Client: The target is flagellar protein FlgN from an Opitutae bacterium: MTKHSIDFSYFLESLETFESLLHAETQAIAAKHLDTIEEIIDRKDEGLRLLLHSKGKLGNHGEEASMANEMVEQVLDLQEKNAESFRRLFDRQFKLNRGEDTEEKPREKKMRRAYLKSSQENLPRFDS

The starting antibody Fv is: VH: QVQLVQSGAEVQKPGASVKVSCKASGYTFTFSAINWVRQATGQGLEWMGWMRPKWGLSGYAQKFQGRVTLTRNTSISTAYMELTSLRSEDTAVYYCATRLNPFGPFSGGFAYWGQGTLVTVSS VL: DIQLTQSPSSLSASVGDSVTITCRASQGIDKQLAWYQQRPGKVPEVLIYAADNLQSGVPSRFSGSGSGTDFTLTISSLQPEDVATYYCQKGMYPDHTFGQGTRLEIK

Modelled complex:
């Protein structure tokens, strides 16, 4: 009988949603789709708050909490990989603009600021 | 283009088993749960369970606990639903569906559905 | 378990009418409810998610409202292509229960 607790079910829904945003972000960064990246950043903030709330209700002890800790670690790894890919995207874009003495466009500057803020708000690491 | 393609119609006798496949394309298979829903002729939609490909976790509606098994093969992006000890009331169209919805958790709604697989159970 | 009850079970209306279909949950589910349209011979299609958000590509004559236990789907200015069965669905685990359906016909 594989009946999960209400809190764990809530956590799984939150996790899947946030992870879907991270995967959409991976694709958007690879495709350099700036509109999509900007939209995802906003939704990630909301998704992260919900994920933290649902994880908090599980606590740090018990079988479901241990599974959730491992799942969150994988999400943090994906977030870190996306952050690195995003930084490379903007580093390449900035180098391309230097040869023409052009400034970073206002939209790109706003997006870079939002992304850096978002990447600093990582999920707390949990004891194993 | 997100697409879920199911295996063809099945005819089975009472007491037998059936296994329906659902091949996903247009997205990364491990990113979202696959849900299974059935509909008997002239009846409503009945949720059977979920399977999360990345984690290998499955959950079942109480009505189907013990008779349904939801599995996957991630190397070919395919989900499976196996229903055992078939009865005539199991005659239905069986759907796989997924909720690729980046707009927040608990938003509800399966946005993508397979074409359905008719399973007929008759003597 | 949380059950969903739809009202009415069936209805007939004329092109141009507005109709309302209700869905009642046996316990509070916040806005975790979706609405589907299933046209004859077709697979179900989501219309509304999170109680009141219109799915991309769905005509604006469809709208949803509600929170907690009482939810409504409203179809304004009915069109002939709206002949279908409409379902509500709870969007929260442990089960994704569907309502029993509401059959809509055009006079």
């Amino acid at each position: 009988m594989t009946k999960h607790s209400i809190d764990f079910s809530y956590f799984l829904e939150s996790l899947e949603t946030f992870e879907s945003l991270l995967h959409a972000e991976t694709q958007a960064i690879a495709a350099k789709h700036l509109d999509t990246i900007e939209e995802i950043i906003d939704r990630k903030d909301e998704g992260l708050r919900l994920l933290l709330h649902s994880k908090g209700k599980l606590g740090n002890h018990g079988e479901e909490a241990s599974m959730a800790n491992e799942m969150v670690e994988q999400v943090l790894d994906l977030q870190e990989k996306n952050a690195e890919s995003f930084r490379r995207l903007f580093d390449r874009q900035f180098k391309l603009n230097r040869g023409e003495d052009t400034e970073e466009k206002p939209r790109e500057k706003k997006m870079r600021r939002a992304y850096l803020k978002s990447s600093q708000e990582n999920l707390p690491r949990f004891d194993s | 283009q997100v697409q879920l393609v199911q295996s063809g119609a099945e005819v089975q006798k009472p007491g037998a088993s059936v296994k329906v496949s659902c091949k996903a394309s247009g997205y990364t298979f491990t990113f979202s749960a696959i849900n299974w829903v059935r509909q008997a002729t002239g009846q409503g939609l009945e949720w059977m369970g979920w399977m999360r490909p990345k984690w290998g976790l499955s959950g079942y509606a109480q009505k189907f606990q013990g008779r349904v098994t939801l599995t996957r093969n991630t190397s070919i992006s395919t989900a499976y639903m196996e229903l055992t000890s078939l009865r005539s009331e199991d005659t239905a169209v069986y759907y796989c569906a997924t909720r690729l919805n980046p707009f927040g958790p608990f938003s509800g709604g399966f946005a993508y559905w397979g074409q359905g697989t008719l399973v007929t159970v008759s003597s | 378990d949380i059950q969903l009850t739809q009202s009415p079970s069936s209805l007939s209306a004329s092109v141009g009418d507005s109709v309302t279909i209700t869905c009642r949950a046996s316990q509070g589910i916040d806005k975790q409810l979706a609405w589907y349209q299933q046209r004859p011979g077709k697979v179900p299609e989501v219309l509304i998610y999170a109680a009141d958000n219109l799915q991309s590509g769905v005509p604006s004559r469809f709208s949803g409202s509600g929170s907690g236990t009482d939810f409504t789907l409203t179809i304004s200015s009915l069109q002939p292509e709206d002949v279908a069965t409409y379902y509500c669905q709870k969007g929260m685990y442990p089960d994704h229960t569907f309502g029993q359906g509401t059959r809509l016909e055009i006079k």

Consultant: All structures and outcomes here are computed predictions, and real binding may differ.

Client: Numbering each chain sequentially, rate heavy-chain R52K/W55V as positive, negative, or null for affinity.

Consultant: Strongly negative, by prediction. In the baseline, heavy-chain Arg52 forms a salt bridge with target Glu16, while Trp55 lies against the target's Leu15, Met71 and Gln74. Lysine keeps the charge, and valine offers much less hydrophobic surface. The variant cannot be placed reliably, so neither substitution can be singled out.

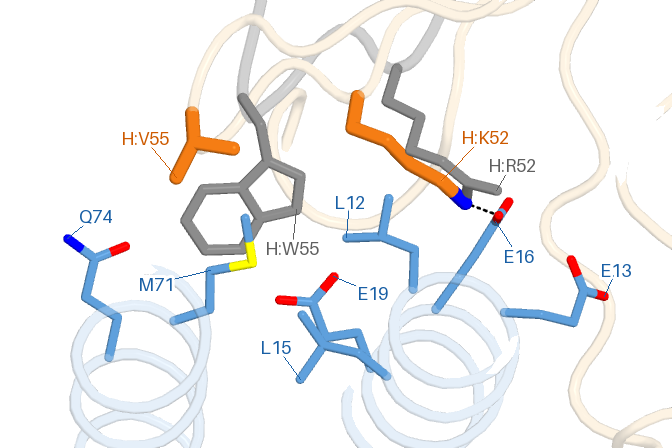
Heavy-chain R52K/W55V, old side chains gray and new orange, with target residues including Leu15, Glu16 and Met71 in blue. Only one of the repeated predictions is pictured each time, with dashes for its possible hydrogen bonds; the description keeps to bonds found in a majority of the models.

Client: Does heavy-chain A33L with light-chain Y93M favour binding or disfavour it?

Consultant: It is predicted to disfavour it greatly. The baseline's heavy-chain Ala33 backbone hydrogen-bonds to target Glu16, and light-chain Tyr93 rests on target Ser9. Leucine might crowd that bond, but no dependable arrangement emerges to show it.

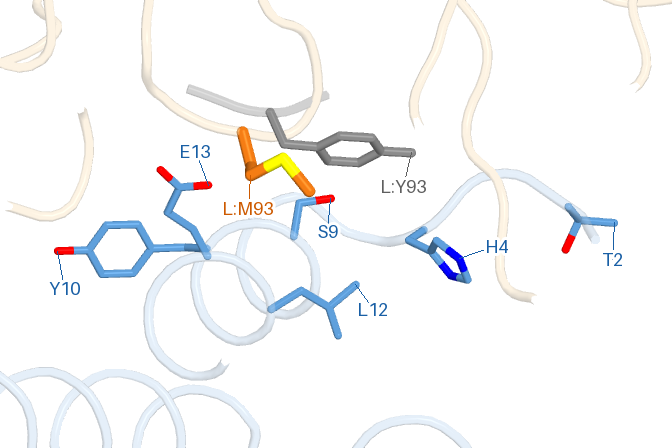
Light-chain Y93M, with target Ser9, Tyr10 and Glu13.

Client: Tell me whether heavy-chain R52M with light-chain Y93I affects binding.

Consultant: It isn't expected to. Heavy-chain Met52 gives up the salt bridge but lies against target Leu12 and Glu16, while light-chain residue 93 shifts from target Ser9 to Glu13. Heavy-chain Arg99 now pairs with target Glu16, which may compensate.

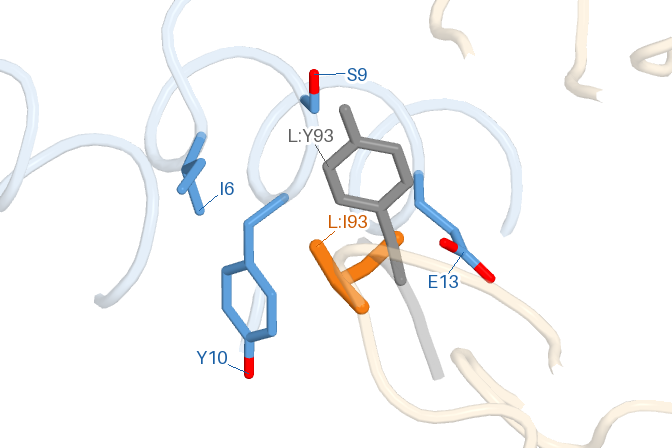
Light-chain Y93I near target Ser9 and Glu13, with the old binder overlaid on the new pose.

Client: Could heavy-chain S58Y/R99Y cost the binder some grip?

Consultant: Yes, the modelled grip loosens. Heavy-chain Tyr58 adds hydrogen bonds to the backbone of target Met1 and Thr2. Heavy-chain Tyr99 hydrogen-bonds to target Glu16, but loses arginine's salt bridge to Glu13 and hydrogen bond to Thr17. Contacts with a probably flexible terminus may be poor compensation.

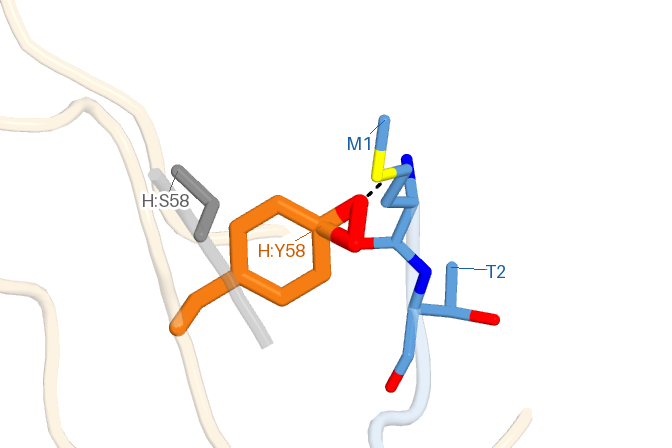
Heavy-chain S58Y, with target Met1 and Thr2.

Client: We are deciding what to keep, so should heavy-chain S32N/W55S bind worse than the baseline?

Consultant: No, it is predicted to bind about the same. Heavy-chain residue 32 loses its hydrogen bond to target Glu16, and Ser55 only grazes target Met71. New contacts, including heavy-chain Arg99 with target Glu16 and heavy-chain Leu57 with target His4, may offset the missing tryptophan.

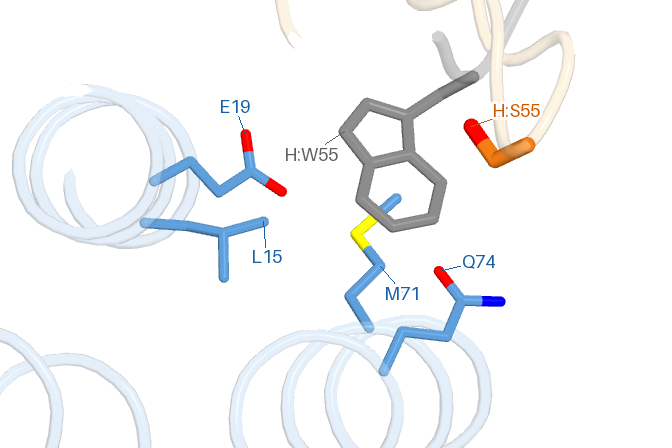
Heavy-chain W55S, with target Leu15, Met71 and Gln74.

Client: How would you rate heavy-chain F106I with light-chain P94L for affinity?

Consultant: Negative, the prediction suggests. Heavy-chain Ile106 still meets target Glu13 but loses Tyr10, and light-chain Leu94 leaves target Ile6. The salt bridge from heavy-chain Arg99 to target Glu13 also goes, so the original rings may help seat these loops.

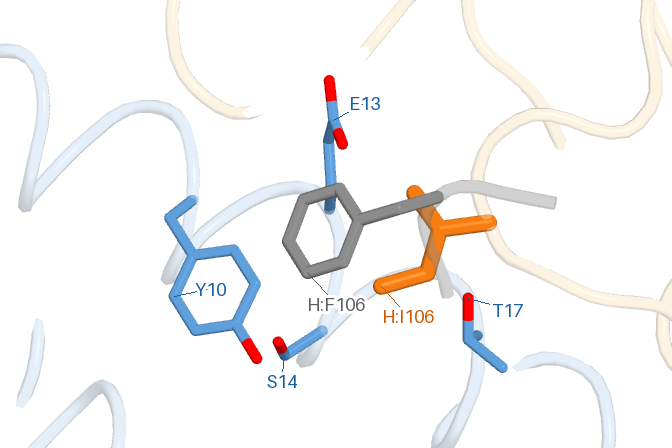
Heavy-chain F106I, with target Tyr10 and Glu13.

Client: Does heavy-chain R99T/F106N favour binding or disfavour it?

Consultant: Disfavours it, as modelled. Short, neutral heavy-chain Thr99 loses target Glu13 and Thr17, while Asn106 merely skims the target's Tyr10 and Glu13, where phenylalanine sits closely. Losing charge pairing and aromatic packing together is a plausible cause.

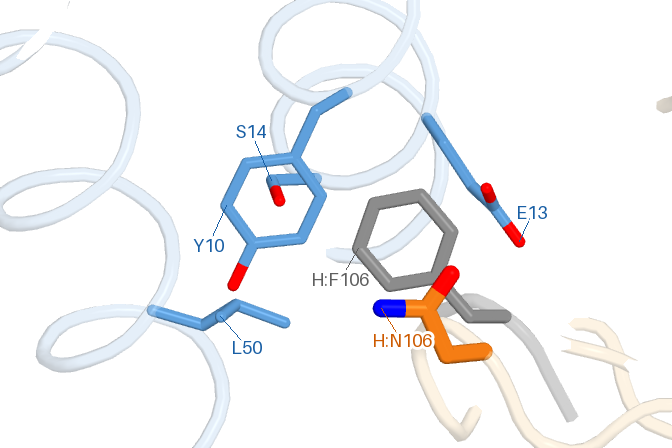
Heavy-chain F106N, with target Tyr10, Glu13 and Leu50.

Client: Tell me whether light-chain G91A/P94F affects binding.

Consultant: It seems to: predicted binding weakens sharply. In the baseline, light-chain Gly91 brushes target Glu13 and Pro94 sits against target Ile6. Larger side chains may not fit here, though the variant's placement is too uncertain to tell.

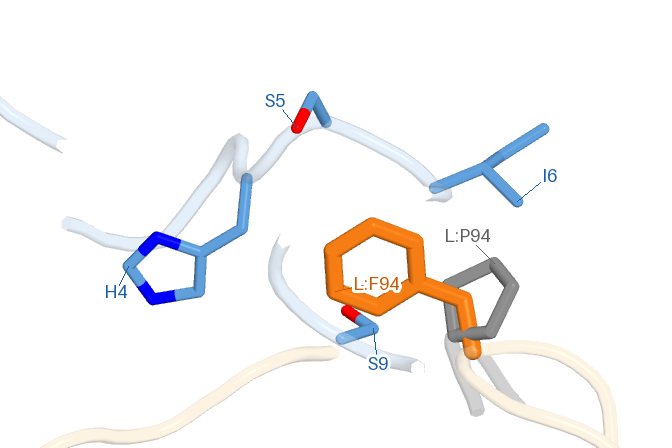
Light-chain P94F, with target Ile6 and Ser9.

Client: Could heavy-chain L57S/F103Y loosen the grip?

Consultant: Yes, the expected grip is far looser, with no trustworthy bound structure. In the baseline, heavy-chain Leu57 contacts target Met67, and Phe103 contacts target Arg43. Serine removes hydrophobic surface and tyrosine adds a hydroxyl to accommodate; either could matter.

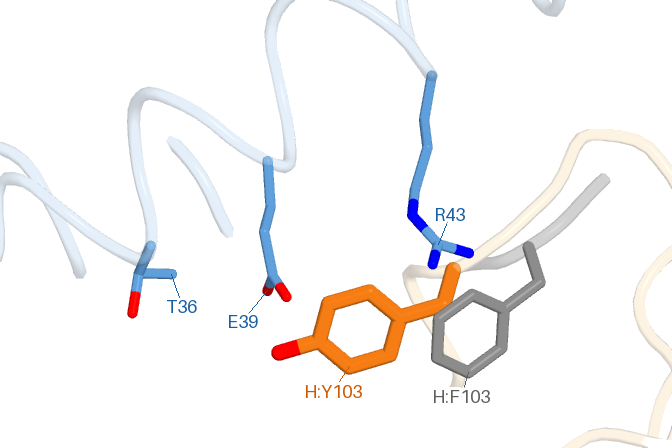
Heavy-chain F103Y, with target Thr36, Glu39 and Arg43.

Client: Should heavy-chain R99Y with light-chain Y93Q bind worse than the baseline?

Consultant: No, computed binding is about the same. Heavy-chain Tyr99 loses target Glu13 and Thr17, but light-chain Gln93 stays against target Ser9 and hydrogen-bonds to Glu13. Its amide may partly replace arginine as that carboxylate's partner.

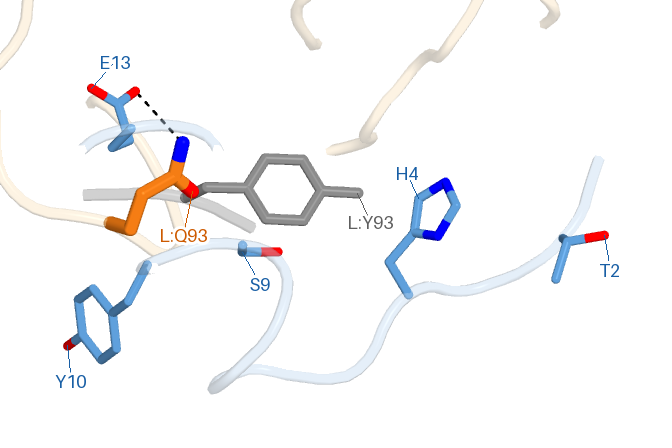
Light-chain Y93Q, with target Ser9 and Glu13.

Client: Rate heavy-chain P105T with light-chain M92G for affinity.

Consultant: Positive, by prediction, so this becomes the baseline. Heavy-chain Thr105 loses proline's contacts with target Thr17 and Leu50, while light-chain Gly92 just reaches target Glu13, where methionine has no lasting contact. The benefit may be indirect, through loop adjustment: light-chain Tyr93 gains target Leu12, and heavy-chain Leu57 and Arg99 gain target His4 and Glu16, respectively.

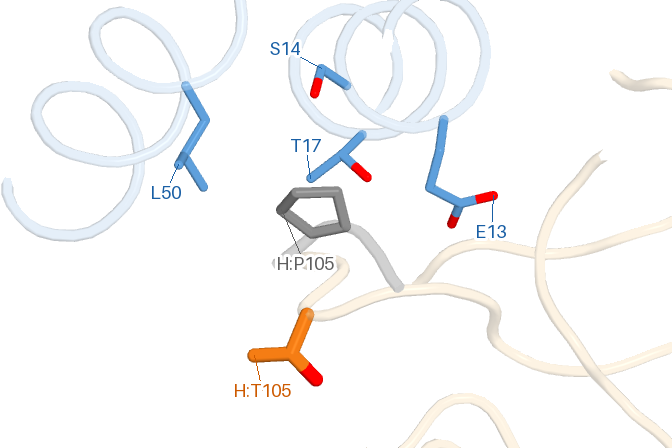
Heavy-chain P105T, with target Thr17 and Leu50.

Client: Does heavy-chain F31R/L57Q favour binding or disfavour it?

Consultant: The prediction disfavours it. Heavy-chain Arg31 keeps phenylalanine's contact with target His23. Heavy-chain Gln57 hydrogen-bonds to target His4 and retains Leu12, but loses Phe8 and Met67. A polar amide may suit that largely hydrophobic patch poorly, and heavy-chain Trp50 and Ser58 also lose contacts with target His4.

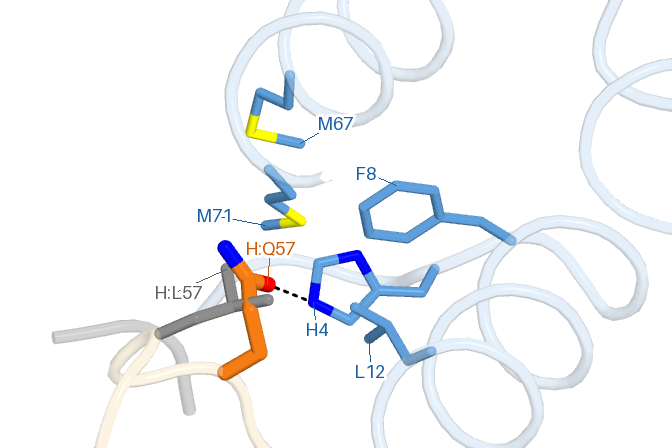
Heavy-chain L57Q, with target His4, Phe8, Leu12 and Met67.

Client: Tell me whether heavy-chain F31K/R99S affects binding.

Consultant: It appears to: modelled binding is much weaker. Serine cannot reproduce heavy-chain Arg99's salt bridges to target Glu13 and Glu16, and lysine removes the ring beside target His23. Without a reliable complex, those explanations remain tentative.

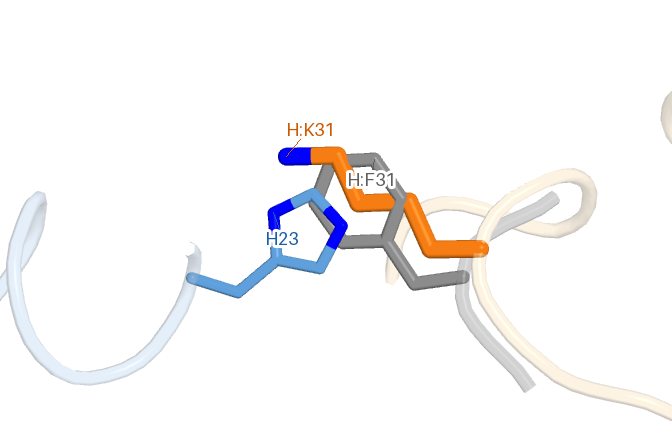
Heavy-chain F31K beside target His23, with the variant overlaid on the earlier design's pose.

Client: Could heavy-chain T105P with light-chain H96F cost some grip?

Consultant: No, the predicted grip tightens, and both substitutions enter the baseline. Restored heavy-chain Pro105 hydrogen-bonds through its backbone to target Thr17, whereas threonine has no stable contact. Light-chain residue 96 makes no persistent target contact either way, so contacts don't explain any contribution from it.

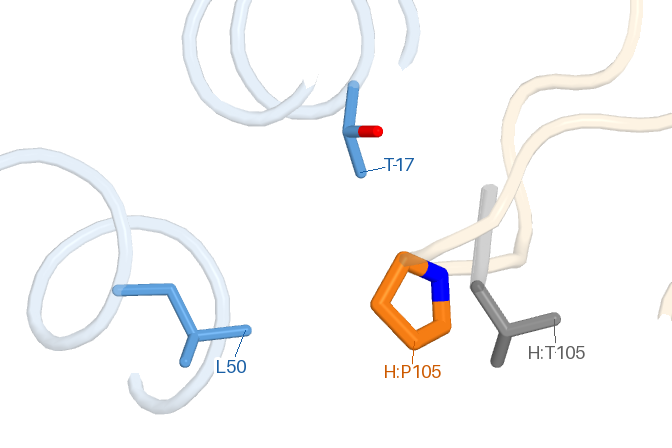
Heavy-chain T105P, with target Thr17 and Leu50.

Client: Should we expect heavy-chain R52L/F103A to bind worse than this baseline?

Consultant: No, expect about the same. Heavy-chain residue 52 trades target Glu16 and Glu19 for Leu12, while heavy-chain Lys54 takes over the Glu19 salt bridge. Heavy-chain Ala103 loses target Thr36, Ile40 and Arg43, suggesting those contacts are dispensable or compensated here.

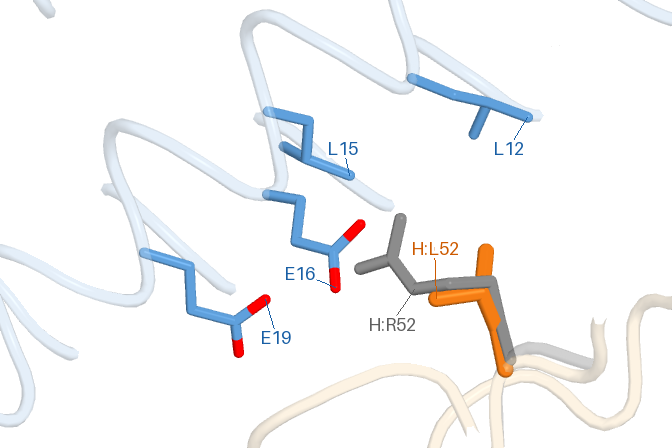
Heavy-chain R52L, with target Leu12, Glu16 and Glu19.

Client: Rate heavy-chain L57P/S58D as positive, negative, or null.

Consultant: Null for predicted affinity, so the baseline stays. Heavy-chain Pro57 keeps target His4 and Phe8, exchanging Leu12 for Met67 and Met71. Heavy-chain Asp58 preserves serine's backbone hydrogen bond to target His4. Nonpolar packing plus that bond may be enough here.

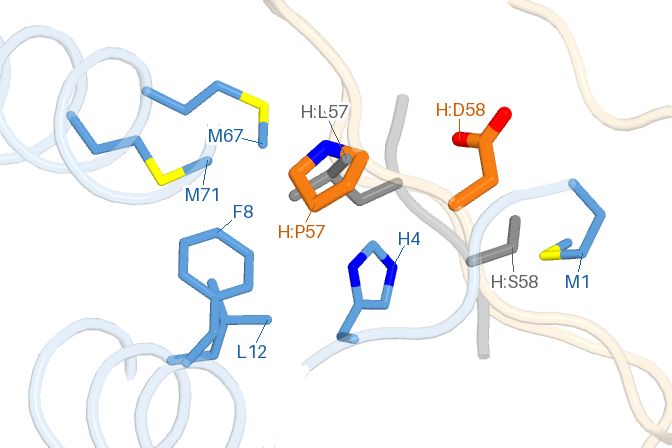
Heavy-chain L57P/S58D, with target His4, Phe8, Met67 and Met71.

Client: Does heavy-chain L57R with light-chain G91Y favour binding or disfavour it?

Consultant: Disfavours it heavily, as computed. Heavy-chain Arg57 reaches target Met67 and forms a salt bridge with Glu63, but abandons His4, Phe8 and Leu12. Heavy-chain Ser58 loses its backbone bond, and light-chain Tyr91 lacks even glycine's faint contact with target Glu13. Either the added charge or tyrosine's bulk could be responsible.

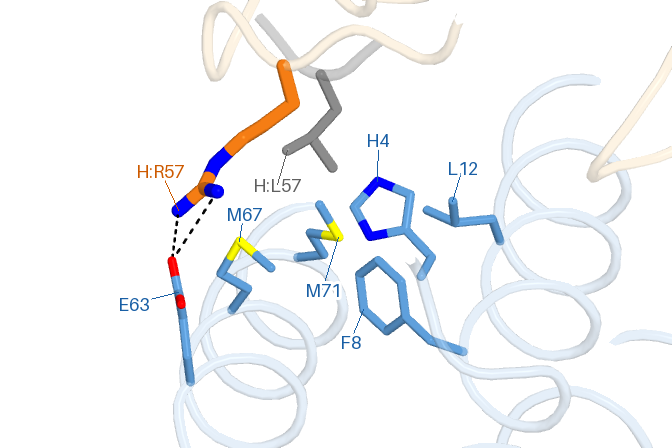
Heavy-chain L57R, with target His4, Phe8, Glu63 and Met67.

Client: Which design comes out best overall?

Consultant: The one carrying light-chain M92G/H96F, with heavy-chain Pro105 restored: VH: QVQLVQSGAEVQKPGASVKVSCKASGYTFTFSAINWVRQATGQGLEWMGWMRPKWGLSGYAQKFQGRVTLTRNTSISTAYMELTSLRSEDTAVYYCATRLNPFGPFSGGFAYWGQGTLVTVSS VL: DIQLTQSPSSLSASVGDSVTITCRASQGIDKQLAWYQQRPGKVPEVLIYAADNLQSGVPSRFSGSGSGTDFTLTISSLQPEDVATYYCQKGGYPDFTFGQGTRLEIK

It is predicted to bind far better than the start, with moderate confidence in its interface.

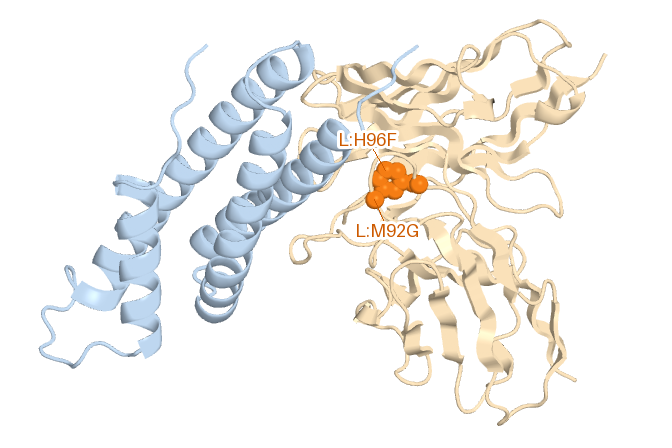
The final complex, target pale blue and binder pale orange, with light-chain M92G/H96F as orange spheres.

Client: What does this target want from a binder?

Consultant: The predictions favour charged or hydrogen-bonding partners for target Glu13 and Glu16, supplied here by heavy-chain Arg99 and light-chain Tyr93. They also favour nonpolar packing around target His4, Phe8 and Leu12, from heavy-chain Trp50 and leucine or proline at 57, beside a backbone hydrogen bond from 58. Light-chain Gly92 and Phe96 with heavy-chain Pro105 make the preferred combination, though no variant isolates their effects.

Heavy-chain Arg52, Trp55 and Phe103 extend the interface, but each is replaceable in some pairings. The predictions argue against polar residues at heavy-chain 57, larger ones at light-chain 91 or 94, losing the ring at heavy-chain 106, and removing heavy-chain Arg99 without another polar partner for target Glu13. Each caution rests on paired substitutions.